The starting design is a nanobody (VHH) against a DUF5666 domain-containing protein from Hyphomicrobiales. Binding changes here are estimated from predicted structures, and nothing is measured at the bench.

Target: MTRHVLAALAALTAVAAATPSQAADRVRRECDASGVADISMSARWEKRGDRRKFSTEFEAAPGGAFSEGDRIVIRVEGVNVGGVRLETVLGGDLVGDLNLDTRPQEDAKPFPSDFPAVGRGARVEVLRRGEAVLSCKLR

Starting design: QVQLVESGGALVQPGGSLRLSCAASGFMSDGRRRRWYRQAPGKEREWVAGMRRITRRKSYEDSVKGRFTISRDDARNTVYLQMNSLKPEDTAVYYCNVKRFEYYWGQGTQVTVSS

Here is the predicted structure of the unmutated complex.
């Protein structure tokens, strides 16, 4: 009885999350899209062990349908996972970045509690005023 | 990984012209805007020109408007900067840049405008 408990504890600690497997099992999925009106997006999902990161970058040309301060919403597999307001950068383009991290640093935010599971083919959308303006599937 | 290689920098007299190239490899053809920056000795890196992927809309820093032209060859995945009417204040290392989650820079190419 004591041997089995010690072996179980040793097995849990010795193979703790399969440390060599964890290093080899890093998952990264990405997708990109562009659309009319000179807009584009990129999305990236990363997972290694218990650490998760999700990023979406959106760019729009100025002087069209988008303006500084406009809010975009990011949706993953039908779930709103956050929003950002567009800012003007050098050269005049409008940008909005959403960065989620299980251990946020800098401008990253924590994951919302209802963030969906991400598998191959997960859909990422950028919405403006409730309407999807770009979409791509993580590969 | 994205890799960027600039070339075409040289020593040229005031009033001269140069054409810089930025060749990209990796996933650069996926629509990211490519930008030119420059850095003179003792100064901070400054934006010079940019080009949007889909519309090819071009943008320039005020001091180079009318003298510099950005262009693109999609077949070679290469962006160019044609620099005309060069002035001594255009002397700098010129860099090509793209951002996709991280910033990617080339090693730069030196442009020197001097008599």
């Amino acid at each position: 009885m004591t041997r089995h408990v010690l072996a179980a504890l040793a097995a849990l600690t010795a193979v703790a999350a399969a440390t060599p497997s964890q290093a080899a099992d890093r998952v990264r999925r990405e997708c990109d899209a562009s659309g009319v009106a000179d807009i584009s997006m990129s999305a990236r999902w990363e997972k290694r062990g218990d650490r998760r990161k999700f990023s979406t970058e959106f760019e729009a040309a100025p002087g069209g349908a988008f303006s500084e301060g406009d809010r975009i919403v990011i949706r993953v597999e039908g779930v709103n996972v956050g929003g950002v307001r567009l800012e003007t950068v050098l050269g005049g383009d409008l940008v909005g970045d959403l960065n989620l991290d299980t251990r946020p640093q800098e401008d990253a935010k924590p994951f919302p509690s209802d963030f969906p599971a991400v598998g191959r083919g997960a859909r990422v959308e950028v919405l403006r005023r409730g309407e999807a303006v770009l979409s791509c599937k993580l590969r | 990984q994205v890799q960027l290689v600039e070339s075409g920098g040289a020593l040229v007299q005031p009033g001269g012209s140069l054409r810089l190239s930025c060749a990209a490899s990796g996933f650069m053809s996926d629509g990211r805007r490519r930008r030119w920056y420059r850095q003179a000795p003792g100064k901070e890196r400054e934006w010079v020109a940019g080009m949007r992927r889909i519309t090819r809309r071009k943008s320039y820093e005020d001091s180079v408007k009318g003298r510099f032209t950005i262009s693109r060859d999609d077949a070679r995945n290469t962006v160019y900067l044609q620099m005309n009417s060069l002035k001594p204040e255009d002397t700098a290392v010129y860099y090509c840049n793209v951002k996709r989650f991280e910033y990617y820079w080339g090693q730069g190419t030196q442009v020197t405008v001097s008599s």

Numbering runs sequentially along each chain, not by an antibody scheme. The binder sits across target strands rich in acidic residues. Its R33 (CDR1) and R52 (CDR2) pair with target D93, and R52 also reaches D38 and E59. In CDR3, K99, R100 and E102 form salt bridges, while F101 rests against the strands. This design is the first incumbent, the best so far, on which each round builds.

Round 1 changes R to D at position 32 and R to K at position 100. In this variant, the predicted interaction is weakened. Binder R32 hydrogen-bonds to target S42, and R100 pairs with target E30 and D32. The variant cannot be placed reliably, though adding an acid near an acidic surface is a plausible cost.

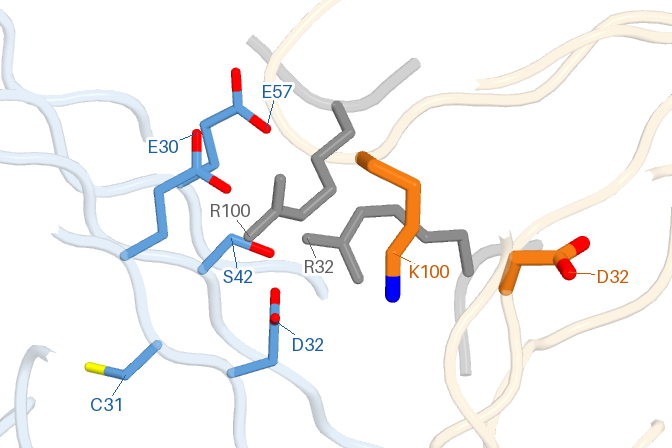
R to D at 32 and R to K at 100, overlaid on the earlier pose near target E30, D32 and S42, with old side chains gray, new ones orange and target residues blue. Only one of the repeated predictions is pictured each time, with dashes for its possible hydrogen bonds; the text follows the consensus of the predictions, so the two can differ.

Round 2 puts R to N at position 52 into the incumbent, which shifts predicted binding unfavorably. Binder R52 bridges target D38, E59 and D93. Asparagine is short and neutral, so it probably cannot hold these acids, and no dependable pose emerges.

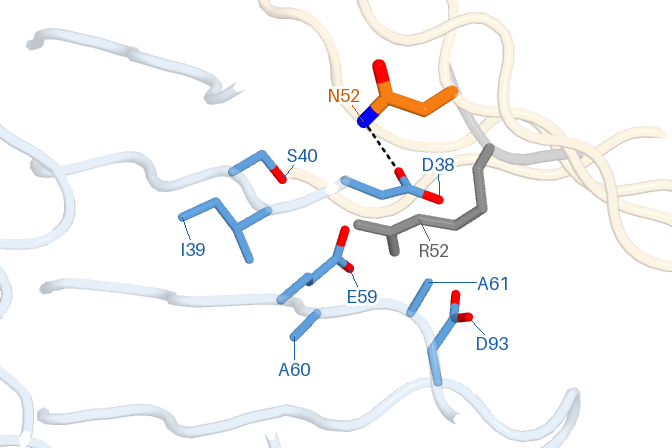
R to N at 52, with target D38, E59 and D93.

Round 3 changes T to R at position 55, S to K at position 59 and R to K at position 100. The modelled interface becomes much weaker, with an uncertain pose. Binder T55 hydrogen-bonds to target D38, while S59 only grazes target G91. Arginine may be too bulky at 55, but the changes cannot be separated.

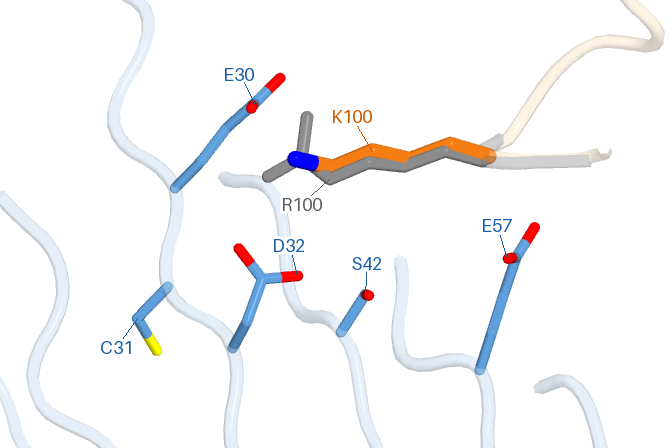
R to K at 100, with target E30 and D32.

Round 4 tries R to D at position 33, R to L at position 52 and K to R at position 99. Predicted binding is badly compromised, and placement is unreliable. Both binder arginines that pair with target D93 are removed, a likelier cause than the charge-preserving swap at 99, which faces target E57 and D97.

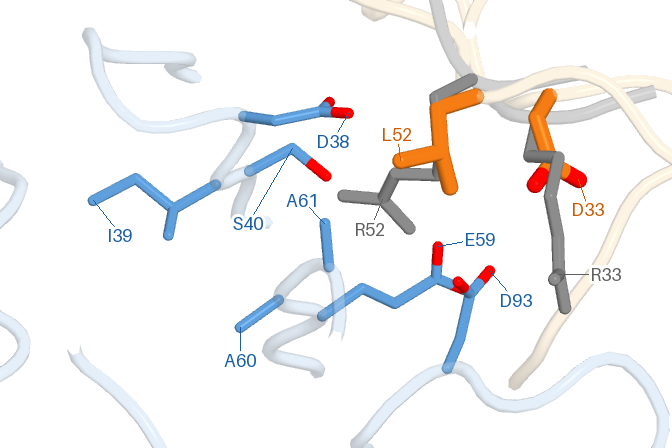
R to D at 33 and R to L at 52, overlaid on the earlier pose near target D38, E59 and D93.

Round 5 incorporates R to L at position 53, which is predicted to boost affinity. The hydrogen bond from binder R53 to target S34 goes, and leucine finds no lasting partner. Binder R52 trades target D93 for S40, and binder D30 no longer lies close to the like-charged target D32. The gain may come from this readjustment. The variant becomes the incumbent.

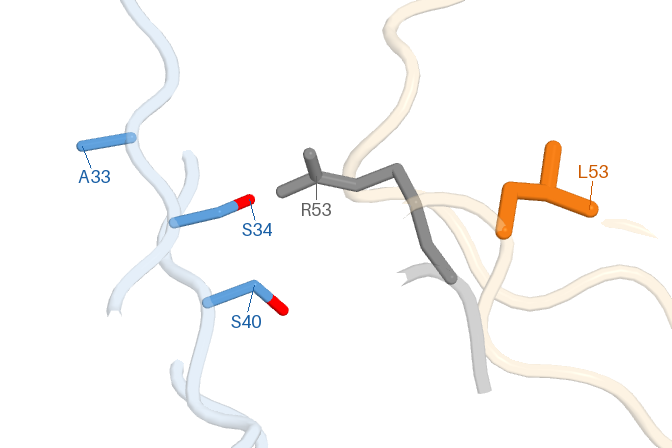
R to L at 53, with target A33, S34 and S40.

Round 6 changes I to A at position 54, and the binder is expected to bind less strongly. Binder I54 only brushes target S34, and alanine makes no stable contact. So small a difference does not explain the drop, and I54 stays.

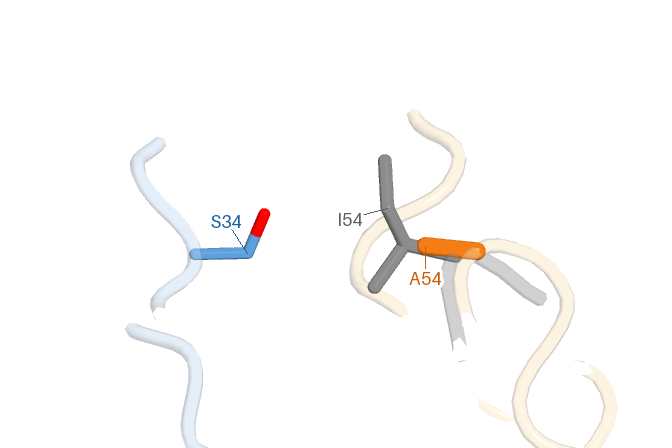
I to A at 54, beside target S34.

Round 7 combines T to S at position 55 with E to G at position 102. The computed interaction is greatly weakened, and the pose is unresolved. Serine keeps a hydroxyl for target D38, whereas glycine cannot form the salt bridge from binder E102 to target R44, making it the likelier culprit.

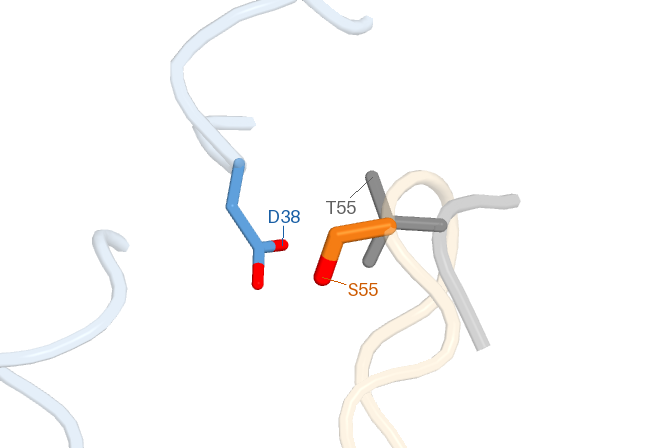
T to S at 55, overlaid on the earlier pose beside target D38.

Round 8 places G to Y at position 31, R to L at position 57 and E to Y at position 102 in the incumbent. Predicted binding shifts very unfavorably, with no trustworthy pose. In the incumbent, the G31 backbone bonds to target S40, R57 pairs with target D38 and D93, and E102 with target R44. Lost charge pairs or added bulk could be responsible.

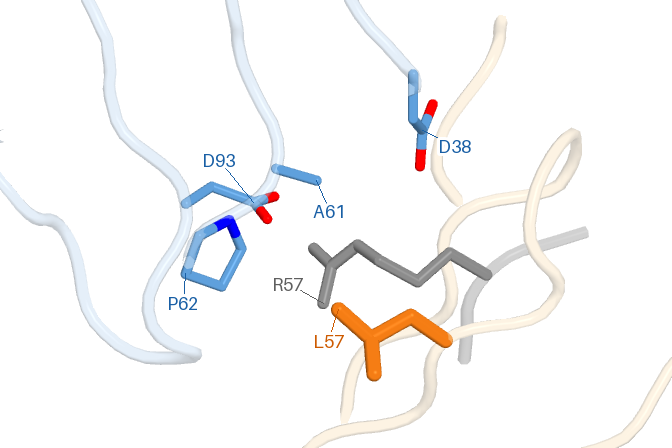
R to L at 57, with target D38, A61, P62 and D93.

Round 9 changes R to N at position 33, R to N at position 52 and F to Q at position 101. The modelled interface becomes far weaker, and its geometry is uncertain. Besides losing both arginines, the binder gives up the ring that covers target S42, A43, R44, S55 and E57. Polar glutamine probably replaces it poorly, though that is not tested alone.

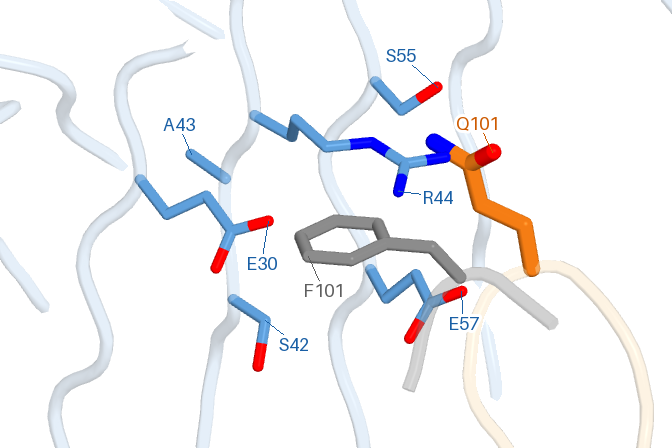
F to Q at 101, overlaid on the earlier pose near target S42, R44 and E57.

Round 10 tries R to D at position 52. Predicted binding is severely compromised, with no reliable placement. Binder R52 pairs with target D38 and E59, and aspartate would probably turn that attraction into repulsion.

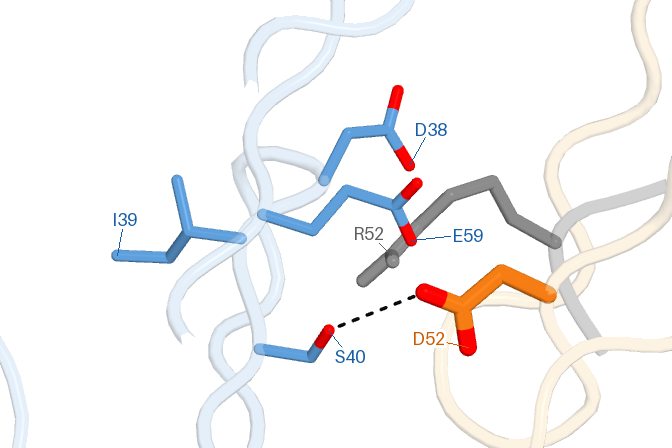
R to D at 52, with target D38, S40 and E59.

Round 11 incorporates R to W at position 32, R to Y at position 57 and F to M at position 101. Expected affinity falls sharply, and the pose is indeterminate. Aromatics cannot keep the salt bridges from binder R32 to target E57 or from binder R57 to target D38 and D93, and methionine lacks the flat face of F101. No single change can be blamed.

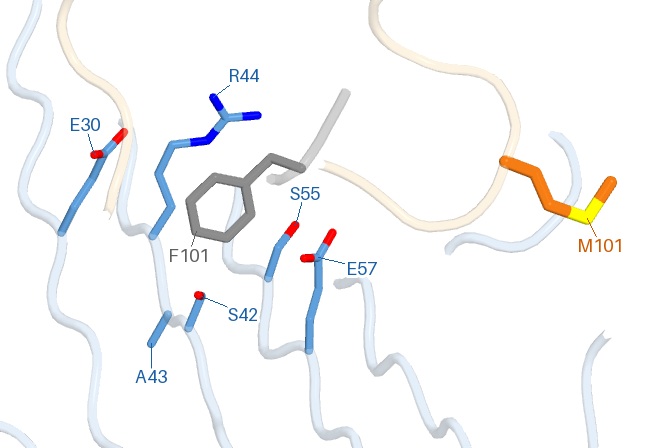
F to M at 101, overlaid on the earlier pose near target S42, R44 and E57.

Round 12 changes I to A at position 54 and T to S at position 55, and the binder is predicted to bind more strongly. Binder S55 keeps the hydrogen bond to target D38, and A54 has no steady partner. Binder R52 regains target D93, while R57 moves from target A61 to P62 and bonds to the G91 backbone. Since alanine alone loses ground, serine makes the difference here, perhaps by letting CDR2 settle. Both changes enter the incumbent.

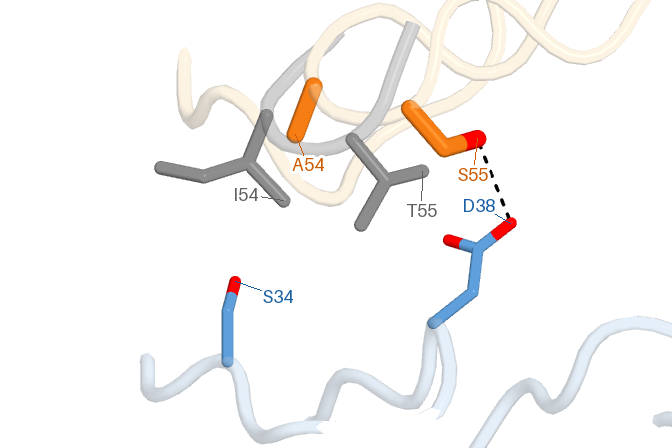
I to A at 54 and T to S at 55, with target S34 and D38.

Round 13 tries S to N at position 55. The predicted interaction is greatly weakened. Binder N55 still hydrogen-bonds to target D38 but no longer nestles against it. Binder R57 leaves target G91 and D93 for D38 and A61, and F101 loses touch with target E30. The larger amide may disturb the loop's fit, so serine stays.

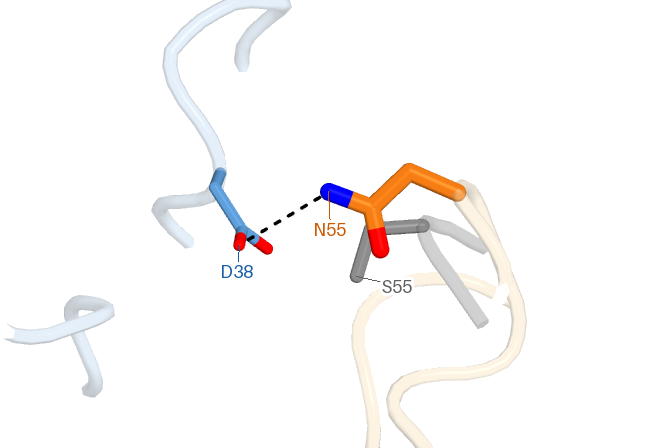
S to N at 55, beside target D38.

Round 14 places R to I at position 33 in the incumbent, and predicted binding shifts very unfavorably. Binder R33 lies against target D93 and pairs with its charge. Isoleucine holds no contact and the binder docks differently, suggesting that the arginine helps anchor the pose.

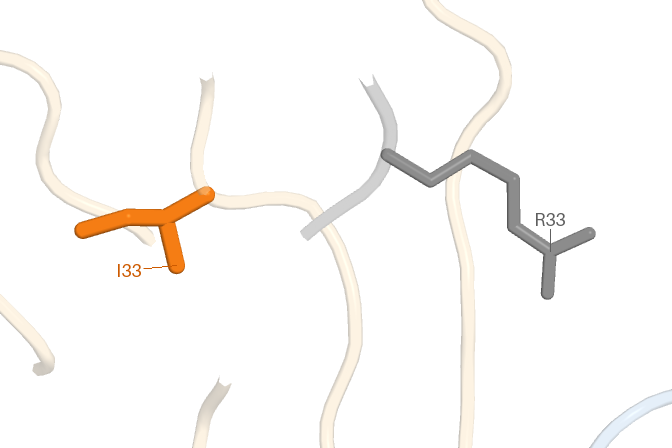
R to I at 33, with the old binder overlaid on the new pose and no target residue near enough to draw.

Round 15 changes D to K at position 30 and L to R at position 53. The modelled interface becomes weaker. Binder K30 merely skims target D32, and R53 skims target S34. Binder R32 and R52 both press against target E59, and R52 loses its bond to target S40. The added charges apparently find no good partners, and neither is kept.

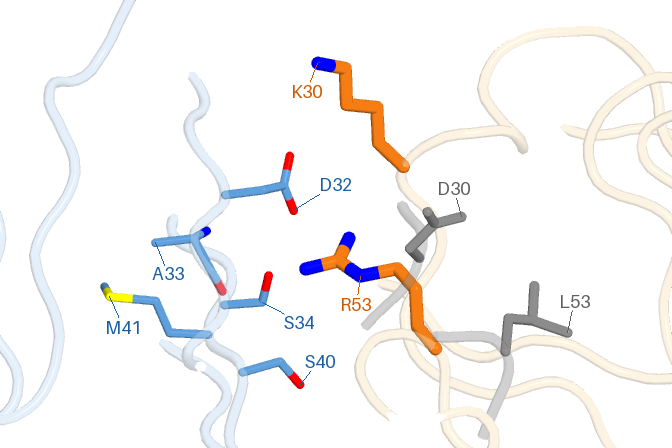
D to K at 30 and L to R at 53, with target D32, S34 and S40.

Round 16 makes D to K at position 30, R to L at position 32 and L to R at position 53. Predicted binding is improved. Binder L32 gives up target S42, E57 and E59, and the pose shifts. Binder R53 takes over that patch, pairing with target E57, lying along E59 and hydrogen-bonding to S40, S42 and the M41 backbone. Binder R35 gains the target L90 backbone and R100 gains target S42, while R33 releases target D93. K30 still only grazes target D32. Leucine is the sole difference from round 15, so it probably clears room for R53. All three changes are kept.

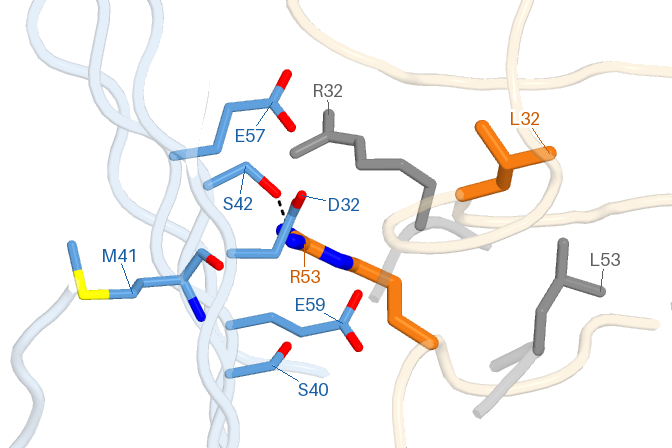
R to L at 32 and L to R at 53 near target S40, S42, E57 and E59, with the old binder overlaid on the new pose.

The round 16 design is the overall best, with a confidently modelled interface and far better predicted binding than the start. It carries K30, L32, A54 and S55, with position 53 back to arginine.

Final design: QVQLVESGGALVQPGGSLRLSCAASGFMSKGLRRRWYRQAPGKEREWVAGMRRASRRKSYEDSVKGRFTISRDDARNTVYLQMNSLKPEDTAVYYCNVKRFEYYWGQGTQVTVSS

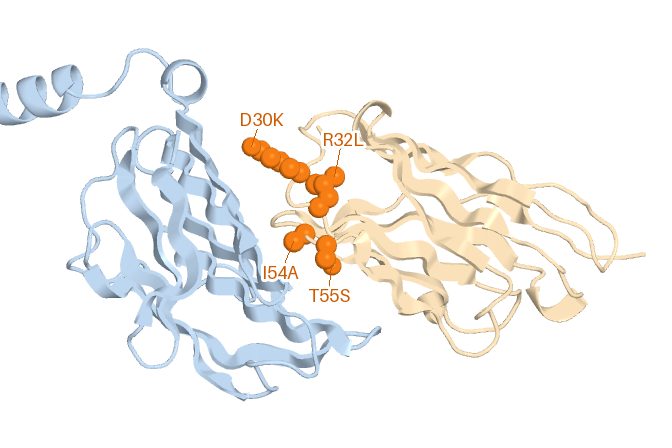
The whole final complex, target pale blue and binder pale orange, with side chains that differ from the start as orange spheres.

The predictions favor a binder that sets long, basic side chains against this target's acids. The clearest cases are R52, facing target D38, E59 and D93, and R33, which ends up beside target E59. Binder R53 suits the patch around target S40, S42 and E57 when leucine replaces the neighboring arginine at 32. Position 55 favors a small hydroxyl for target D38.

The best model also keeps binder K99 against target E57 and D97, R100 against E30 and D32, E102 against R44, the F101 ring on the strands, and W47 against L90 and G91, although none of these is tested alone. The predictions disfavor neutral or acidic replacements at 33 and 52, larger side chains at 55, and extra positive charge with no partner in reach.